The binder covers a patch on a glyoxalase-like domain-containing protein from an Alphaproteobacteria bacterium. A helix runs through the middle of the patch, flanked by a loop and strand on one side and a second helix nearby. The binder is a nanobody (VHH), numbered sequentially along its chain rather than by an antibody scheme.

Target sequence: MTTLPAIWLDHINLPARDPERLCAWYATKLGLRAQDNIAYAPGITIAFSRGEPLPAGNLLHFGLRAESRSAVETWAQHFGVGIAFDEAAYFSARITDPEGNLFEIYWDKR

Starting nanobody: QVQLVESGGGLVQAGGSLRLSCAASGRISDIVSTGWFRQAPGKERDIVAAILVDNGITYYADSVKGRFTISRDNAKNTVYLQMNSLKPEDTAVYYCNANIWDEEEKIPDFSWGQGTQVTVSS

Structure prediction before any mutation:
Amino acid sequence: MTTLPAIWLDHINLPARDPERLCAWYATKLGLRAQDNIAYAPGITIAFSRGEPLPAGNLLHFGLRAESRSAVETWAQHFGVGIAFDEAAYFSARITDPEGNLFEIYWDKR
Amino acid sequence: QVQLVESGGGLVQAGGSLRLSCAASGRISDIVSTGWFRQAPGKERDIVAAILVDNGITYYADSVKGRFTISRDNAKNTVYLQMNSLKPEDTAVYYCNANIWDEEEKIPDFSWGQGTQVTVSS
């Protein structure tokens, strides 16, 4: 039986009415490099394509892991949001970008 | 090791204009973007505008779009915020921010200025 070769999550692509503006927002808020409508750093690659945002209330999101609860709190303050989940084994801030895409910055007990 | 110094704040009548400046010094080659945040009384600090160093692409918060313009003078390592058609709700402390990327360490970092007060009277 042939083993399957390895794969990993390389990037996500977000729809945006203004992909250049949205890329600049992510790059500035998260401290990423930006080129050709891609915001990136080691372990994070977010691409942006011109298109309509997903409808409000959709559940699609991505998660960015932080090192600790206090790191999540620092990011939450930076985005001006509160803590969305405060549980013993899970701690997260939920952020909506300027075009309505959802992501979280989270930590969980491992 | 990037220092940011803001200037240009003050008191202005509604409908007026101000120009904020943010001069960068130190390891300025590490800066990948600069921007302006503001903190109004009783509110959290939030982004107003940003500009990417490499390509000049900008971001504006919806509340200031069409009234504020961010620009960069690469020769002077200075970022400007031209604020036109000012409203009382623009009253805040304005902070310059720089995103810094250390290629050797692969670590992002932020540098902040001290803040400059903008007060818009009605």

At the outset, the nanobody's framework and CDR2 lie along the target helix carrying R21, A24, T28 and K29, while CDR1 and CDR3 reach the target's R33 on the strand. All structures and binding outcomes here come from prediction, not from measurement. Every swap is in the binder, and each mutant is compared with the parent sequence, the best design so far.

## Mutant 1: positions 33 and 99

With S33G+N99F, computed binding goes down sharply. In the parent, S33 of CDR1 grazes the target's T28, and N99 of CDR3 hydrogen-bonds to the backbone of the target's A27 and T28. The mutant cannot be placed reliably. Phenylalanine may be too bulky so near the helix, but the glycine could also contribute.

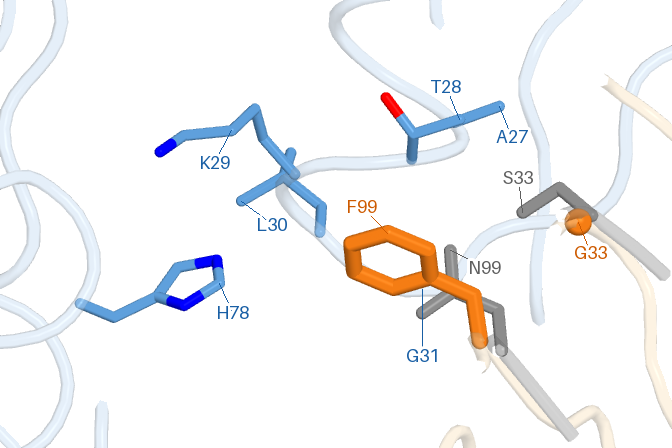
N99F and S33G near target A27, T28 and G31, with old side chains gray, new ones orange and target residues blue. Here and below, any dashes link polar atoms that lie close in one sampled model; the description keeps to bonds found in a majority of the models.

## Mutant 2: positions 54, 57 and 100

D54S+I57G+I100G improves the modelled interface and becomes the parent sequence. In CDR2, position 54 trades a salt bridge with the target's R33 for a hydrogen bond to the target's A34 backbone, and position 57 leaves the target's E20. G100, in CDR3, just brushes the target's G31.

Unchanged binder residues gain too: S33 hydrogen-bonds to target T28, L52 reaches target A34, and Y59 reaches target A24. Smaller side chains may let the loops settle closer, though no single swap can take the credit.

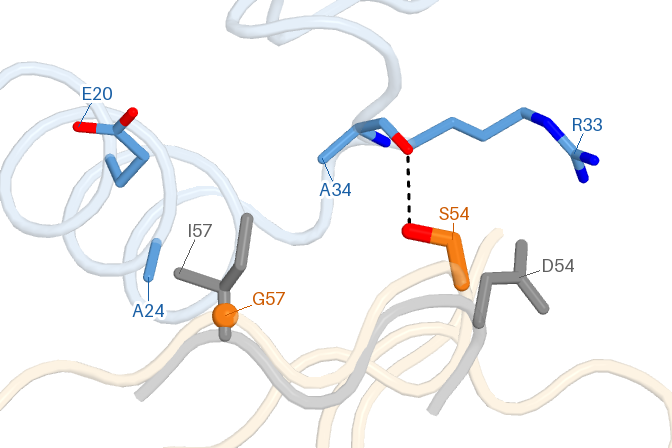
D54S and I57G with target E20, A24, R33 and A34.

## Mutant 3: position 59

Y59T is predicted to impair binding severely. The parent's CDR2 tyrosine lies against the target's R21, A24, W25 and P98, and with threonine no dependable complex emerges. This lone swap shows that the position matters, probably because a short, branched side chain cannot cover the surface that an aromatic ring does.

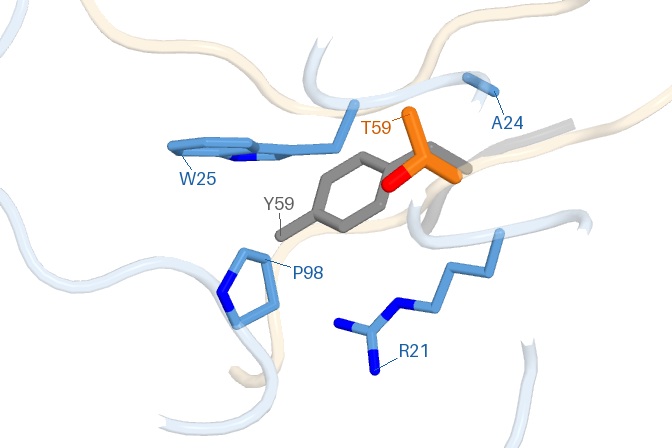
Y59T with target R21, A24, W25 and P98.

## Mutant 4: positions 33, 52 and 108

The modelled interface deteriorates badly with S33A+L52V+P108A. Alanine lacks the hydroxyl that S33 offers the target's T28, and valine has less reach than L52, which spans the target's A24 and A34. P108 of CDR3 had rested on the target's W75. The mutant's placement is uncertain, so these possible costs cannot be separated.

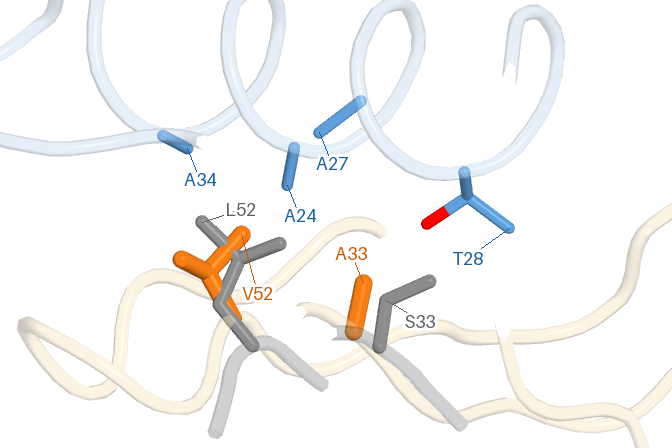
L52V and S33A with target A24, A27, T28 and A34.

## Mutant 5: positions 57, 59 and 100

G57S+Y59H+G100L is far inferior by the score, and yields no trustworthy arrangement. Histidine keeps a ring at 59, but a smaller, more polar one that may suit the target's W25 and P98 less well. The other swaps add side chains where binder glycines skim the target's A24 and G31, so they may share the blame.

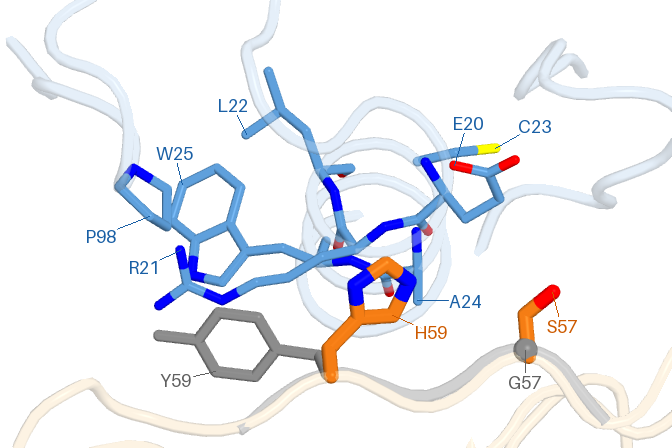
Y59H and G57S, laid onto the parent's pose, near target E20, R21, A24, W25 and P98.

## Mutant 6: positions 32, 57 and 59

Computed binding falls steeply for V32L+G57D+Y59D. The parent's V32, in CDR1, touches the target's R33, but the mutant has no settled position from which to read new contacts. Aspartate at 59 would replace the ring with a charge beside the target's W25, and aspartate at 57 might be repelled by the target's E20.

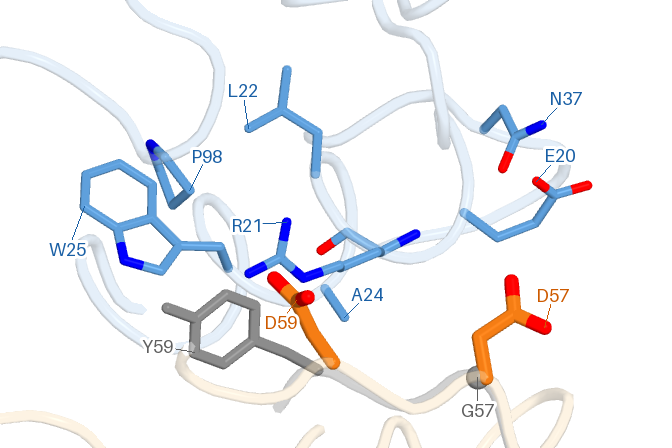
Y59D and G57D, laid onto the parent's pose, near target E20, R21, A24 and W25.

## Mutant 7: positions 33, 101 and 108

For S33N+W101K+P108Y, the prediction is much weaker binding. N33 hydrogen-bonds to the backbone of the target's A27 and L32 instead of to T28. In CDR3, a tryptophan lying on the target's A41 and P42 gives way to a lysine near the target's R33, a likely repulsion, and Y108 loses the target's W75. The whole nanobody shifts, with its D46 switching salt-bridge partners from target K29 to R21.

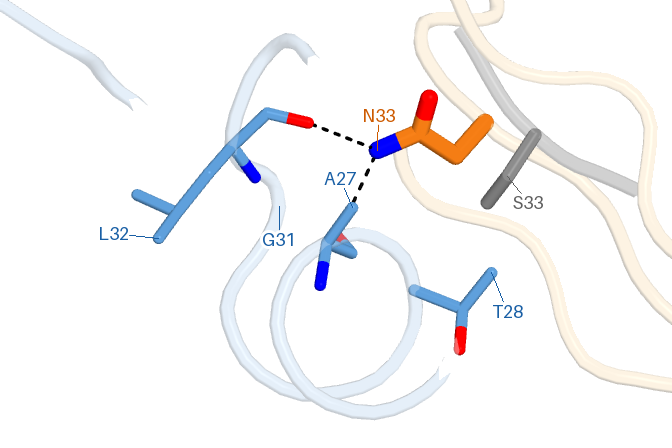
S33N with target A27, T28, G31 and L32.

## Mutant 8: position 110

F110L makes the modelled interface deteriorate markedly. The CDR3 phenylalanine nestles against the target's K29, L30, G31 and W75, whereas leucine only grazes T28 and G31. The binder's N99 also loses its hydrogen bond to the target's T28 backbone, and its Y59 loses target A24. Hydrophobicity alone seems insufficient here: the ring's size and flat shape probably matter.

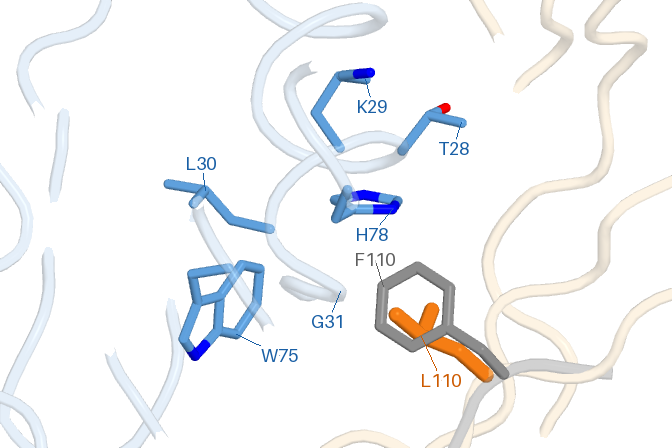
F110L with target T28, K29, L30, G31 and W75.

## Mutant 9: position 101

W101Y leaves computed binding essentially unchanged, and the parent sequence stays. Tyrosine keeps the tryptophan's contacts with the target's A41 and P42 and also touches R33. Either aromatic ring appears to serve, and an added contact need not bring an advantage.

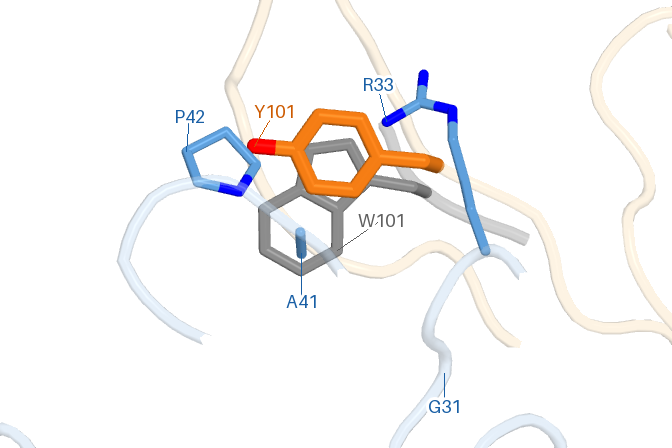
W101Y with target R33, A41 and P42.

## Mutant 10: positions 52 and 54

By the score, L52F+S54G is greatly inferior, with no reliable docking. Phenylalanine may crowd the space that leucine fills between the target's A24 and A34. Glycine, meanwhile, removes the serine side chain where CDR2 hydrogen-bonds to the target's A34 backbone. Either swap could be responsible.

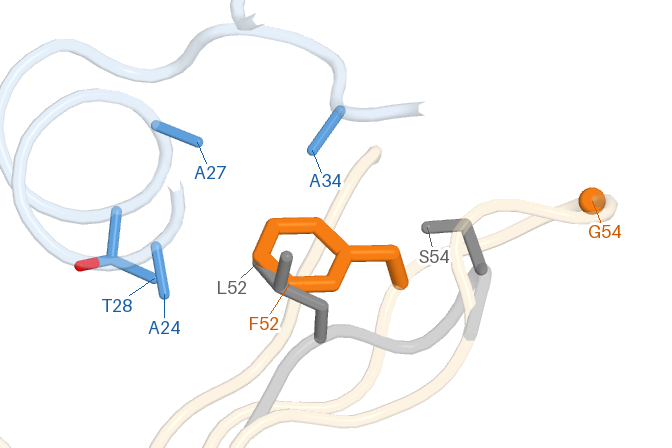
L52F and S54G with target A24, A27, T28 and A34.

## Mutant 11: positions 50, 54 and 110

A50W+S54T+F110Y is predicted to impair binding heavily, and the model finds no convincing fit. The binder's A50 sits directly against the target's T28, where a tryptophan probably lacks room. The milder swaps add a methyl near the target's A34 and a hydroxyl near its L30 and W75, but neither can be judged separately.

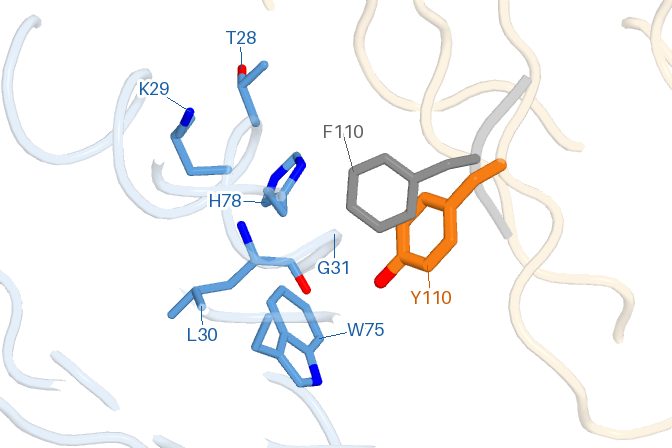
F110Y, laid onto the parent's pose, with target K29, L30, G31, W75 and H78.

## Mutant 12: position 32

With V32N, computed binding goes up substantially, and this mutant becomes the parent sequence. Valine simply leans on the target's R33. Asparagine keeps that contact, adds the target's L32, and hydrogen-bonds to the backbone of target G31 and L32. Loops often leave backbone groups exposed, and a short amide is well suited to pairing with them, which probably explains the gain from this single swap.

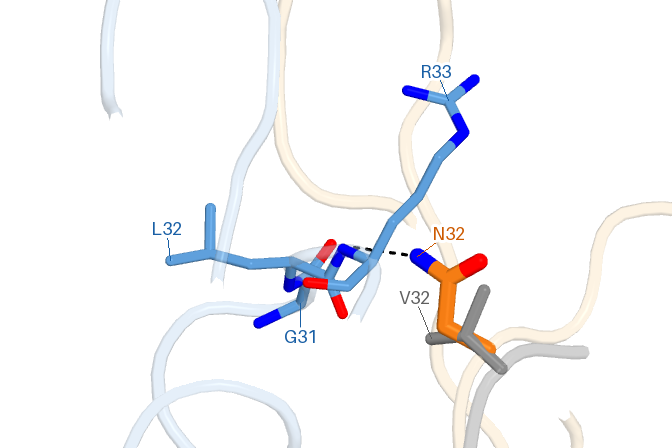
V32N with target G31, L32 and R33.

## Mutant 13: positions 33 and 108

S33N+P108A is inferior by the score. N33 again exchanges the serine's hydrogen bond with target T28 for bonds to the target's A27 and L32 backbone, while the neighbouring binder N32 loses its own bond to L32. The two amides may compete. A108 also leaves the target's L30 and W75 for G31, so the cost could lie in either loop.

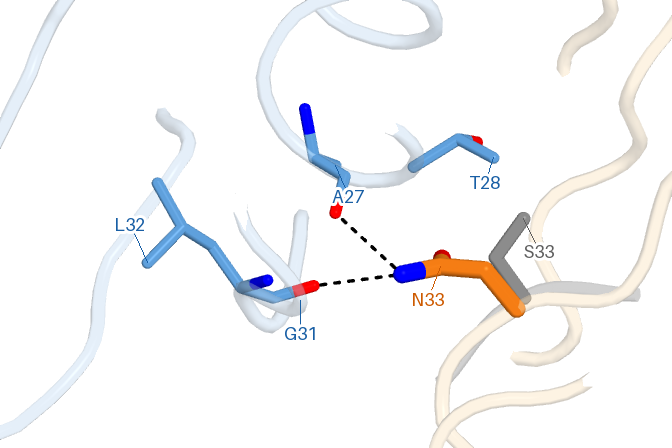
S33N with target A27, T28, G31 and L32.

## Mutant 14: positions 101, 103 and 110

Under W101V+E103F+F110Q, the modelled interface deteriorates drastically and the nanobody's position becomes uncertain. CDR3 gives up the ring on the target's A41 and P42, the acid paired with its R33, and the ring beside its L30 and H78. The earlier leucine result suggests that losing F110 could be enough.

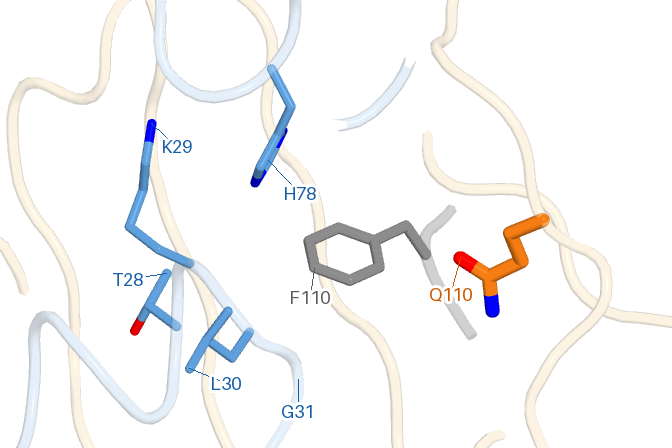
F110Q, laid onto the parent's pose, with target K29, L30, G31 and H78.

## Mutant 15: positions 32 and 52

N32E+L52M sends computed binding far down. E32 forms a salt bridge with the target's R33 but gives up the backbone hydrogen bonds to target G31 and L32. M52 keeps the target's A24 and exchanges A34 for A27. An exposed salt bridge may be poor compensation for those bonds, although the methionine could also be costly.

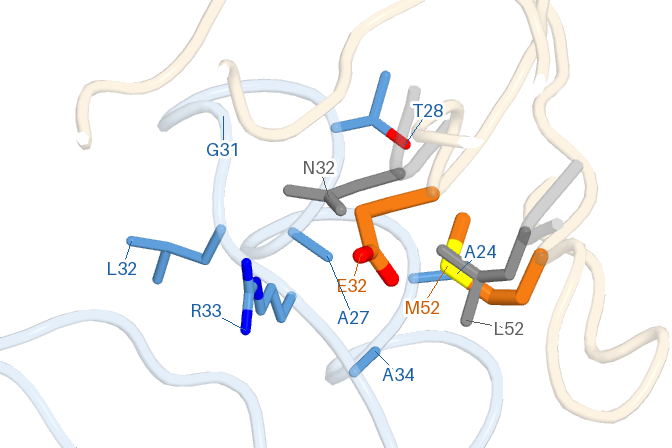
N32E and L52M with target A24, A27, G31, L32, R33 and A34.

## Mutant 16: positions 54, 59 and 108

S54R+Y59F+P108V is predicted to impair binding. F59 retains the tyrosine's contacts with the target's R21, A24, W25 and P98, and V108 still meets the target's L30 and W75. Arginine is the likelier problem, since it loses the bond to target A34 and brings positive charge near target R33, but it is not tested alone. The binder's N32 also loses its bond to target L32.

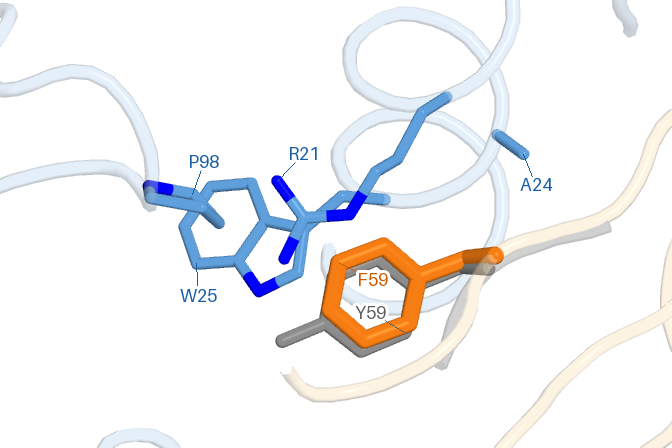
Y59F with target R21, A24, W25 and P98.

## Mutant 17: positions 99 and 103

With N99A+E103D the modelled interface improves, and both swaps are kept. A99 still touches the target's T28 but gives up the backbone hydrogen bond, while the shorter D103 preserves the salt bridge to the target's R33. The binder's W101 loses target P42, and its F110 loses target K29. These contacts do not explain the gain, and neither swap is isolated.

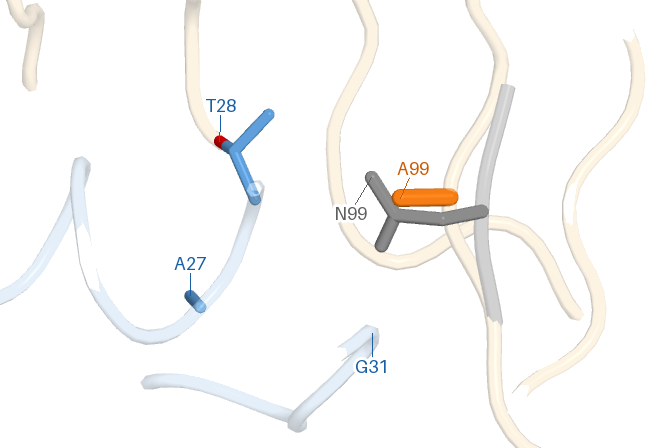
N99A with target A27, T28 and G31.

## What this target asks of a binder

The best design overall carries V32N+D54S+I57G+N99A+I100G+E103D, and its confidently modelled interface is far superior to the starting one by the score.

Final nanobody: QVQLVESGGGLVQAGGSLRLSCAASGRISDINSTGWFRQAPGKERDIVAAILVSNGGTYYADSVKGRFTISRDNAKNTVYLQMNSLKPEDTAVYYCNAAGWDDEEKIPDFSWGQGTQVTVSS

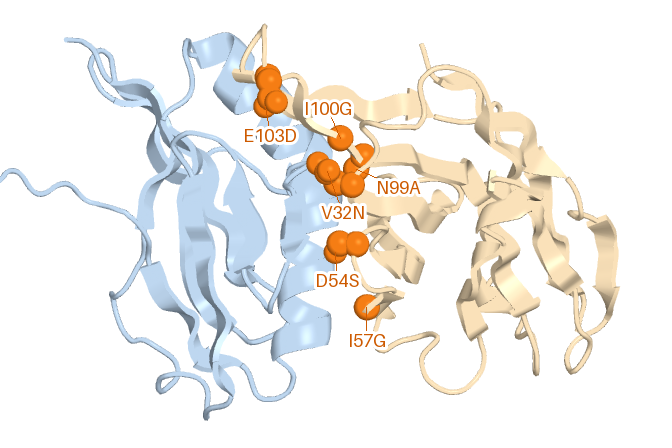
The final complex, with the target pale blue, the binder pale orange and side chains that differ from the start as orange spheres.

The predictions favor an asparagine at binder position 32, bonding to the target's loop backbone at G31, and aromatic rings at 59, against target W25 and P98, and at 110, against target L30 and H78. Single swaps support each of these. At 101, beside target A41, tryptophan and tyrosine do about equally well.

With less certainty, they favor small binder residues at 33, 50 and 99 around target T28, with serine at 33 supplying a hydrogen bond. The best design also has glycines at 57 and 100, L52 and S54 facing target A34, and P108 on target W75. Its acids at 46, 62 and 103 pair with the target's K29, R21 and R33, respectively.

The models argue against removing the rings at 59 and 110 and, from combined swaps only, against bulk near target T28, positive charge near target R33, and trading the amide at 32 for a salt bridge.